Designing a minibinder for a bacterial PIN-family toxin

Our target is a putative PIN-family toxin from a bacterial toxin-antitoxin system: MNTVPKEKKVKVVLDTNIIISGLIFQGKQRQVLNLFYKGSITVCISSPILKELSGVLYKKFNWDRKRIHNIIVKIGNKAILVNPREKISAVKEDADNRILECALESHCQFILSGDKKHLLPLKQYKGIRILSTAEFLKII

Our starting binder has 86 residues: QLSKEQAARLEKMLEREFEEFLDSDDDDGGFNTFGDFKADLLERFEEEFGEDVLPVVEDILEQMYENLETNMDIFFDFSDLEELLQ

Here is the predicted structure of the unmutated complex.
């Protein structure tokens, strides 16, 4: 039936905190990163999201800029980098709007987020479902 | 000093605190750096649970920081190497 690896994998956009929490803790965010690592899902990302991740590493974790640059390049190579053409202002938090515009540009099926205040209450955005990692892991 | 059950409970509390730290904004009364977060957490946990928890709390927080560095390399640097070996 399906011969193959040519079928498009499920495409997702991750909020930055899922990436960071998955690197730090054993748990559902880590399980999502493992799916990404072994190529079972496709992660789409954008320059604004990478900039947010860089900001967290620099400001909160005091990483030097050279190390951040090297890591950001490698994340961009592992993920599919898109360049959003539409600027989104659907919610109050700017970082969440950058997630929405990346998802729209990439035509992904899911946005994964832990944000119970802004992203998760939307449930979907223009046909793209917004799920917690727990919800996502139950359907795949 | 701490039982295994107490340590597991403490780790869960620290994971919750850390997730709030990641979600915090400078303007929301959150912390700008892991160092300031750690200092505040150690003070609050000493006040609530006494000095005996501090070494365990500090070890858990240091492990969280080390995990970030180590797993960033594993997930992203080693995947590049694995791709090249294909």
């Amino acid at each position: 039936m399906n011969t193959v690896p040519k079928e498009k994998k499920v495409k997702v956009v991750l909020d930055t905190n899922i990436i960071i929490s998955g690197l730090i803790f054993q748990g559902k965010q880590r399980q999502v990163l493992n799916l990404f690592y072994k190529g079972s899902i496709t992660v789409c990302i954008s320059s604004p999201i990478l900039k947010e991740l860089s900001g967290v590493l620099y400001k909160k974790f005091n990483w030097d800029r050279k190390r951040i640059h090297n890591i950001i390049v490698k994340i961009g190579n592992k993920a599919i980098l898109v360049n959003p053409r539409e600027k989104i202002s659907a919610v109050k938090e700017d970082a969440d709007n950058r997630i929405l515009e990346c998802a729209l540009e990439s035509h992904c099926q899911f946005i994964l987020s832990g944000d119970k205040k802004h992203l998760l209450p939307l449930k979907q955005y223009k046909g793209i479902r917004i799920l917690s990692t727990a919800e996502f892991l139950k359907i795949i | 000093q701490l039982s295994k059950e107490q340590a597991a409970r403490l780790e869960k509390m620290l994971e919750r605190e850390f997730e709030e730290f990641l979600d915090s904004d400078d303007d929301d009364g959150g912390f700008n750096t892991f160092g300031d977060f750690k200092a505040d957490l150690l003070e609050r946990f000493e006040e609530e649970f006494g000095e005996d928890v501090l070494p365990v709390v500090e070890d858990i927080l240091e492990q969280m920081y080390e995990n970030l560095e180590t797993n960033m390399d594993i997930f992203f640097d080693f995947s590049d190497l694995e791709e090249l070996l294909q």

The site is mostly helical. The target offers a hydrophobic surface that includes I20, L23, I24, F25, F61 and W63 and extends to L33 and Y37, with positive charges at R30, K60, R67, K74 and K78. The binder meets it mainly with F18, F21 and L22 on helix 1, and L68, M72, F75 and F76 on helix 3.

Every structure and every effect on binding here is a model's prediction, not a measurement. We compare each mutant of the binder with the incumbent, the best design so far, and its mutations carry forward only if it takes over.

1. Once L22Y and L68V are made, the predicted interaction is badly undermined. On helix 1, tyrosine gains hydrogen bonds to the target's T16 and N17 but gives up F61. On helix 3, the shorter valine loses the target's L23 and F61. The new polar contacts probably cannot repay the lost hydrophobic packing.

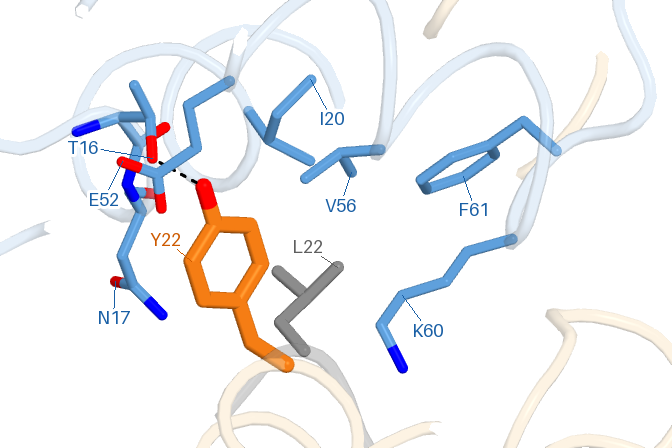
L22Y is shown with the old side chain gray, the new one orange, and target residues, including T16, N17, I20 and F61, blue. The close-ups each come from a single predicted structure, whose polar contacts are dashed; the text goes by what most predictions agree on, which may be fewer bonds.

2. For the F21K, L68H and F75R mutant, predicted affinity falls steeply. The original side chains cover target residues including F61, W63 and L23, and all three become polar or charged, plausibly a poor match for that greasy surface. The model cannot place this mutant reliably, so we have no new contacts to inspect.

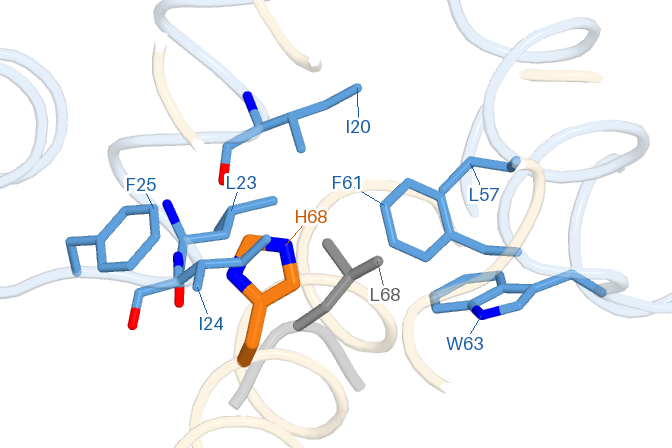
L68H is laid onto the earlier design's pose, near target L23, I24, F61 and W63.

3. We try F34Y and F75W, and modelled binding drops. Position 34, on helix 2, keeps its backbone hydrogen bond to the target's K60 and its packing against F61. Tryptophan at 75 touches the same target residues as phenylalanine. The contacts do not explain this loss.

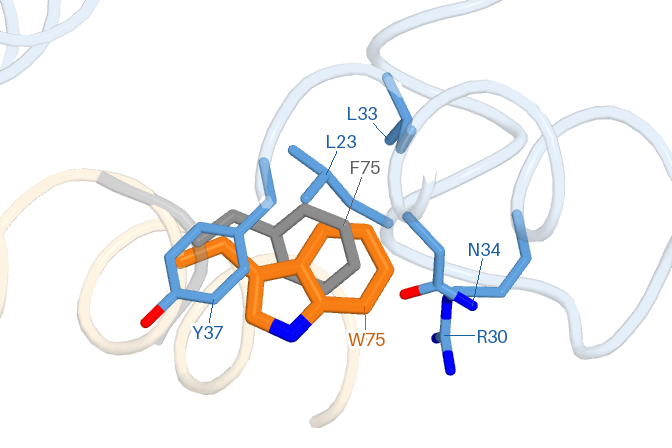
F75W is shown among target L23, R30, L33, N34 and Y37.

4. The combination of L22V, D23E and S79K seems to hurt predicted binding. Valine still reaches the target's I20 and F61, but glutamate at 23 only rests against target N17, where aspartate makes a hydrogen bond. The new loop lysine sits near the target's K74. A smaller side chain, a missing bond and charge repulsion could each contribute.

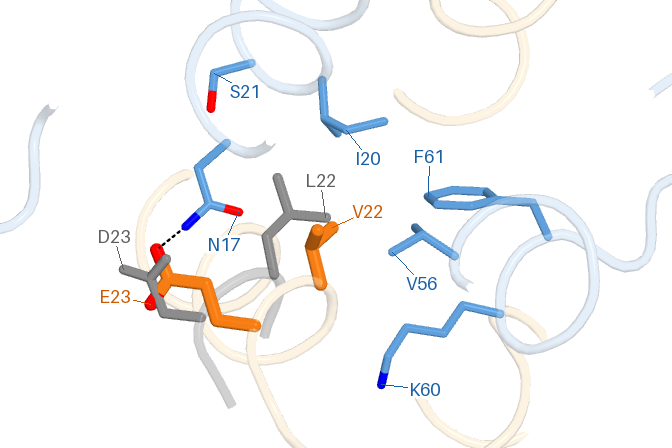
L22V and D23E appear beside target N17, I20 and F61.

5. All told, the T33I and L68F mutant is predicted to bind far more weakly. In the incumbent, loop residue T33 only grazes the target, while L68 nestles among target L23, I24, F61 and W63. That makes position 68 the likelier culprit, though there is no dependable structure of the mutant to check.

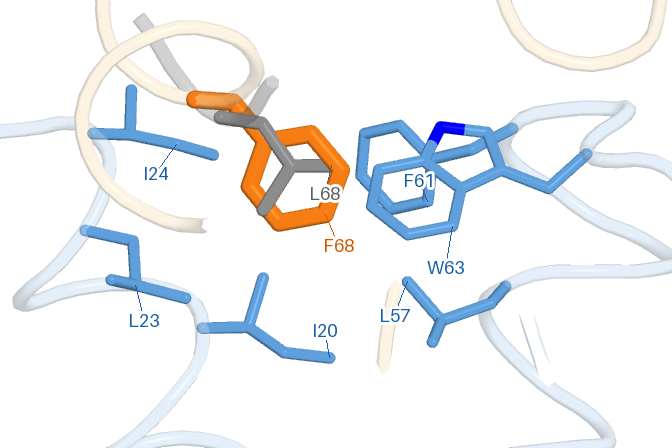
L68F is shown with target L23, I24, F61 and W63.

6. Once L22N and F75I are made, the modelled interaction is severely undermined, and the binder's placement becomes uncertain. Asparagine puts a polar amide where leucine covers the target's I20 and F61, and isoleucine removes the ring lying against target L33 and Y37. Either could be costly.

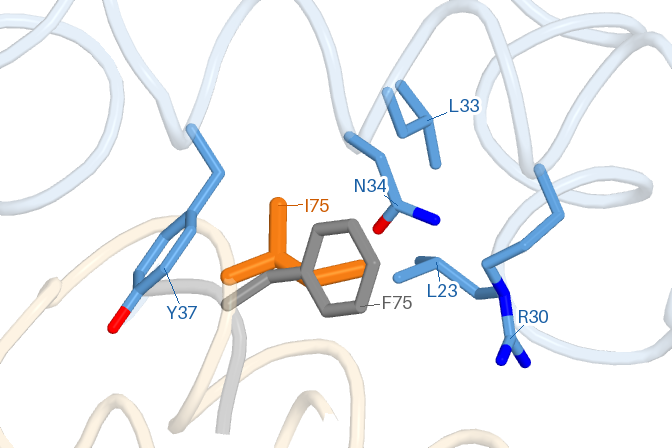
F75I is shown against target L23, L33 and Y37.

7. For the E19D, F34H and D77R mutant, computed affinity falls sharply. Position 19 on helix 1 still just brushes target S21, and histidine keeps the contacts with target K60 and F61. The visible change is at loop position 77, which loses its salt bridge to target K74. Arginine may be unwelcome near that lysine, or histidine may be too polar at 34.

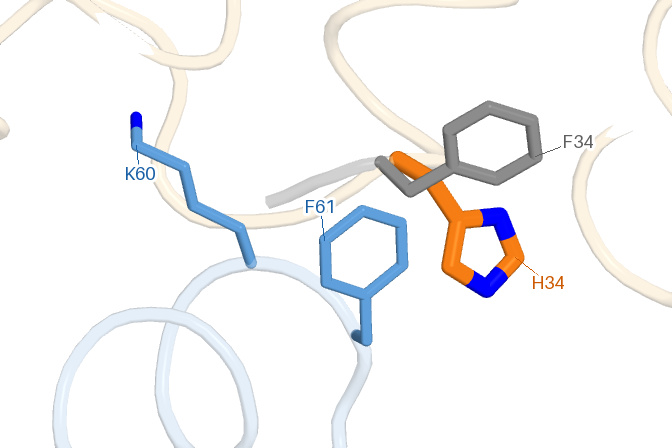
F34H appears next to target K60 and F61.

8. We try F21W and I74R, and modelled binding rises. This mutant becomes the incumbent. Tryptophan keeps the backbone hydrogen bond to target K60 and lays a broader ring against K60 and F61. On helix 3, arginine trades a glancing contact with target Y37 for a place near the like-charged R30. Tryptophan therefore looks the likelier benefit, but the mutations come together, and binder F78 also gains packing on target K78.

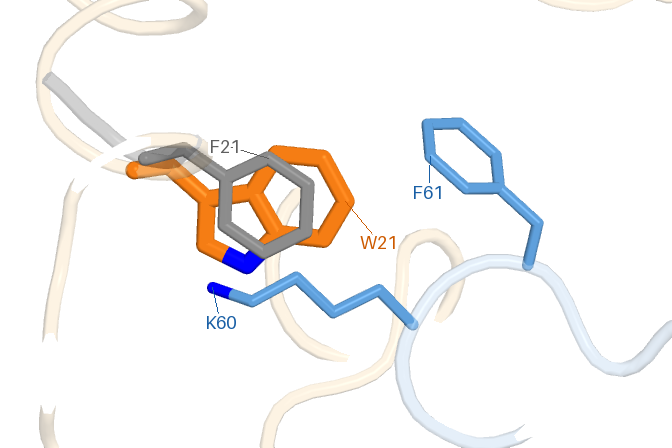
F21W is shown with target K60 and F61.

9. The L22N and D26V pair seems to hurt predicted binding badly, and no trustworthy pose emerges. In the incumbent, loop residue D26 has no stable partner, whereas L22 lies against the target's N17 and I20. As in mutant 6, suspicion falls on making position 22 polar.

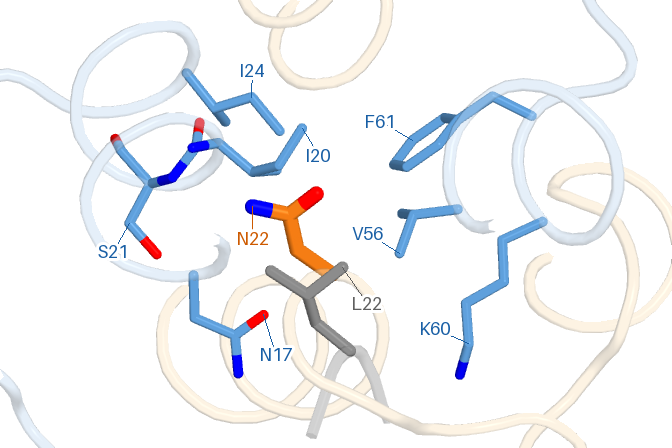
L22N is laid onto the earlier design's pose, near target N17, I20 and F61.

10. All told, the E15M and F18Y mutant is expected to bind more weakly. Both positions are on helix 1. Methionine leans on target F25 just as glutamate does, while tyrosine keeps target I24 and F25 but loses F61. Its added hydroxyl may sit poorly in this nonpolar patch.

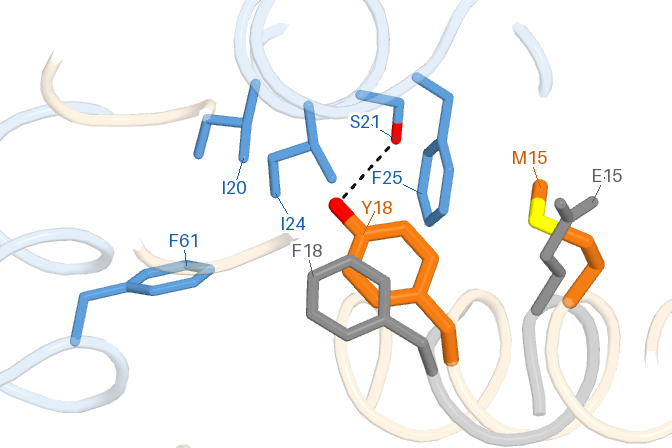
F18Y and E15M appear with target I24, F25 and F61.

11. Once D23G, D26V and F75I are made, the predicted interaction is undermined. Glycine gives up the hydrogen bond to target N17, valine only skims target K59, and isoleucine no longer reaches target R30 and N34. Notice that D26V and F75I each fare worse when paired with L22N, in mutants 9 and 6, which again points toward that asparagine.

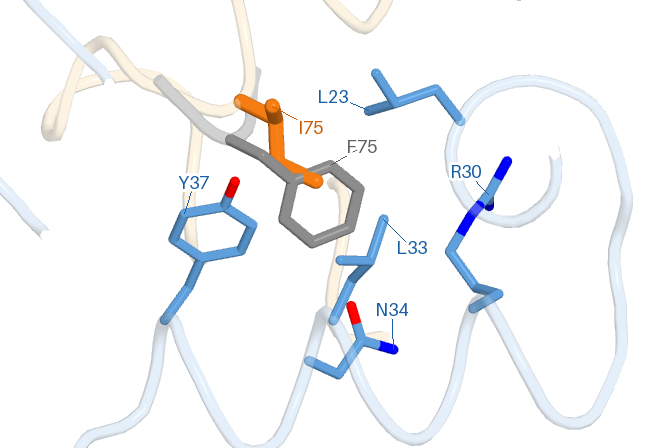
F75I is shown among target L23, R30, L33, N34 and Y37.

12. For the W21F, L68Q and E69K mutant, predicted affinity falls a long way. Phenylalanine at 21 keeps the same partners. Glutamine gains a hydrogen bond to target W63 but loses L23. Next door, lysine replaces a glutamate that forms a salt bridge with target R67. Helix 3 thus gives up both hydrophobic contact and charge pairing, which probably outweighs the new bond.

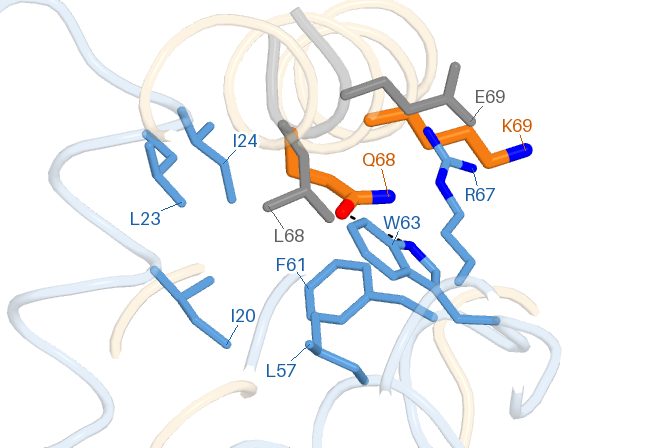
L68Q and E69K are shown with target L23, W63 and R67.

13. We try W21Y and D25Y, and modelled binding drops. Tyrosine at 21 adds a hydrogen bond to the backbone of target K60 but leaves F61, as does binder F34. Tyrosine at loop position 25 removes a likely repulsion from target E93, yet that does not rescue the pair. Covering the target's F61 may matter more.

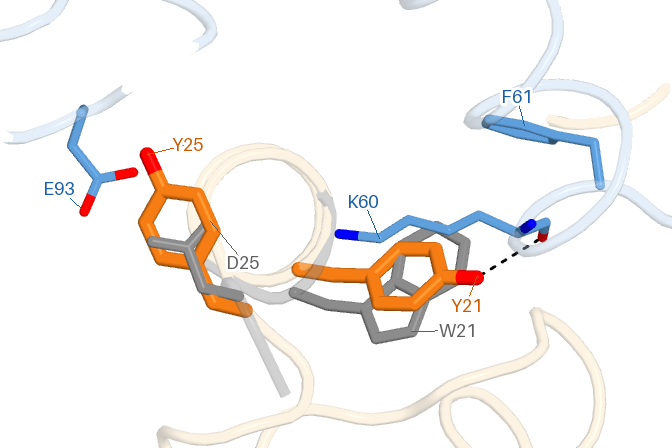
W21Y and D25Y appear with target K60, F61 and E93.

14. The combination of Y65M, R74I and D77G seems to help predicted binding. This mutant takes over, retaining W21. On helix 3, methionine still rests on target F61, without tyrosine's hydrogen bond to its backbone. Restoring isoleucine at 74 removes the positive charge near target R30, while glycine surrenders the salt bridge to target K74. Relief of repulsion or methionine's flexibility could explain the gain, but we cannot separate them. Losing that same bridge is probably not the whole story in mutant 7.

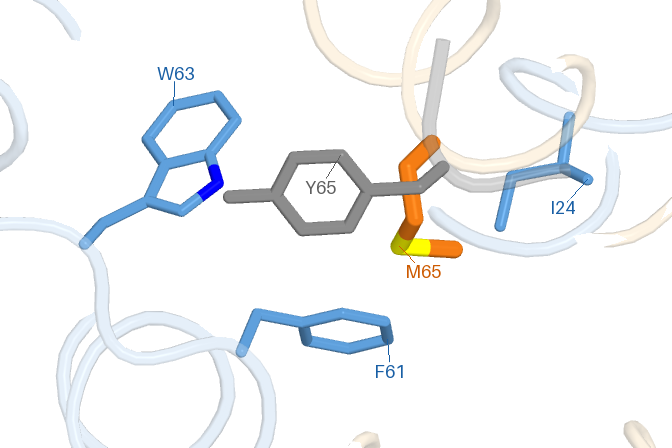
Y65M is shown beside target I24, F61 and W63.

15. All told, the L85N and Q86N mutant is predicted to bind about as well as the incumbent, which stays. These residues form the binder's C-terminal tip, and neither has a lasting contact with the target before or after.

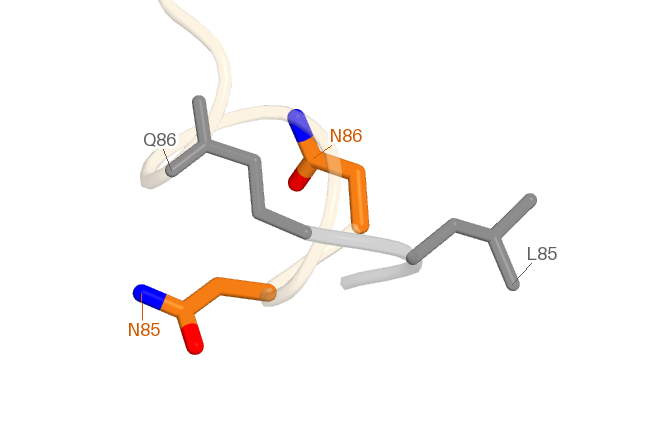
L85N and Q86N are shown with the old binder laid onto the new pose and no target residue close enough to draw.

16. Once E15A, L68F and F75W are made, the computed interaction is greatly undermined. Alanine still touches target F25. Phenylalanine at 68 adds target I20 and L57 to its neighbors, but tryptophan at 75 loses target R30 and N34. Elsewhere, binder F18, E19 and F34 lose contacts. The larger rings may be pushing the interface out of register, so extra contacts at one position need not mean a better fit.

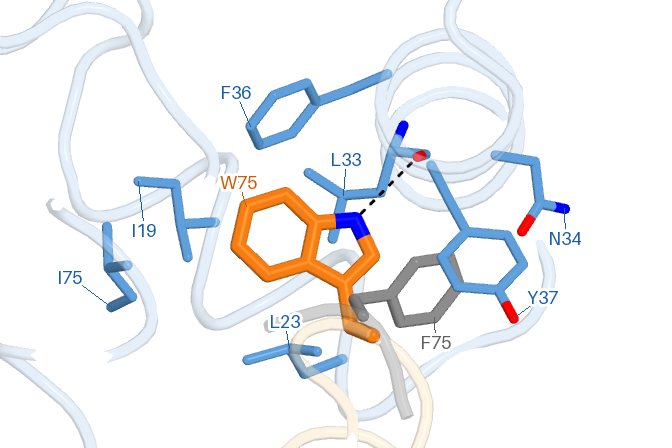
F75W appears with target L23, L33, F36 and Y37.

17. For the N32W, T33Y and E82D mutant, predicted affinity falls. The two loop aromatics turn fleeting contacts into packing on target K59 and N62. On helix 4, however, the shorter aspartate loses the incumbent's salt bridge to target K78, and binder F18, E19 and F34 again lose contacts. The gains at the rim apparently do not cover these costs.

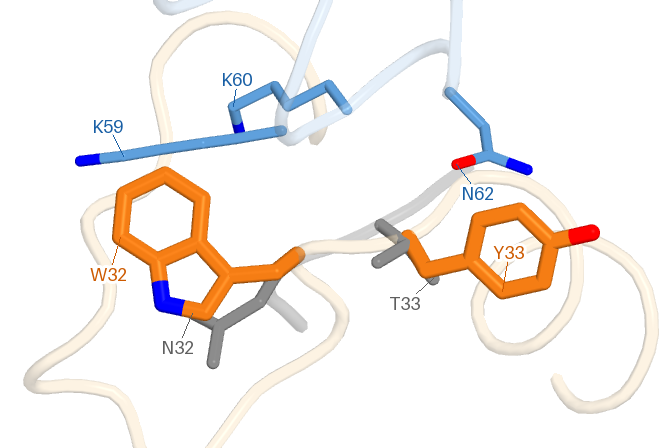
T33Y and N32W are shown near target K59, K60 and N62.

18. We try E48K and L85N, and modelled binding holds roughly steady, so the incumbent stays. Neither position 48 on helix 2 nor 85 on helix 4 engages the target in either design, which probably explains why even a charge reversal makes little difference.

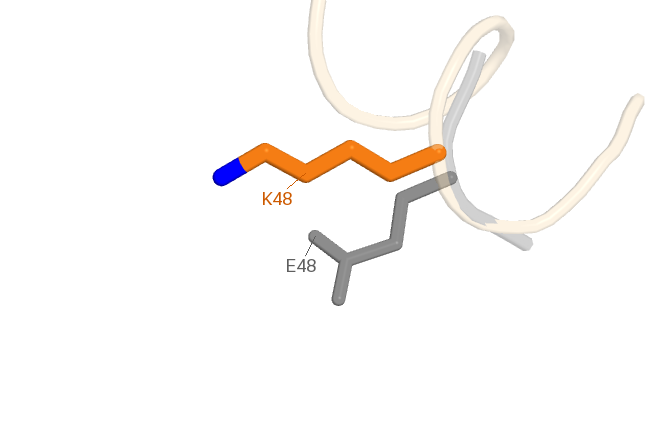
E48K is shown with no target residue close enough to draw.

The best design overall is mutant 14, which differs from the start by F21W, Y65M and D77G: QLSKEQAARLEKMLEREFEEWLDSDDDDGGFNTFGDFKADLLERFEEEFGEDVLPVVEDILEQMMENLETNMDIFFGFSDLEELLQ

It is predicted to bind far better than the starting design, and its interface is modelled with confidence.

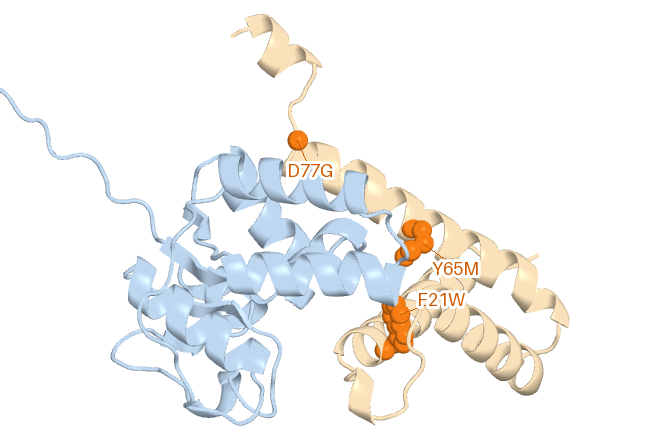
The whole final complex is shown with the target pale blue, the binder pale orange, and side chains that differ from the start as orange spheres.

So what does this target want from a binder? Every mutant carries several mutations, so our lessons about single positions are inferences. The predictions favor closely fitted hydrophobic side chains over the target's I20, L23, I24, F61 and W63. On binder helix 1, that means phenylalanine at 18, tryptophan at 21 and leucine at 22, supported by F34 from helix 2. On helix 3, it means leucine at 68 and phenylalanine at 75, with methionine acceptable at 65. Every mutant that replaces L68 fares far worse, whether the substitute is smaller, larger or more polar. Binder M64, M72 and F76 complete this surface but remain untested.

Around that core, the favored design keeps a hydrogen bond from binder D23 to target N17, and salt bridges from binder E69 and E82 to target R67 and K78, while doing without the bridge from position 77. The predictions argue against polar residues in the core, resizing positions 22, 68 or 75, and placing positive charges beside the target's lysines and arginines. They suggest little to gain from changing residues that never reach the target.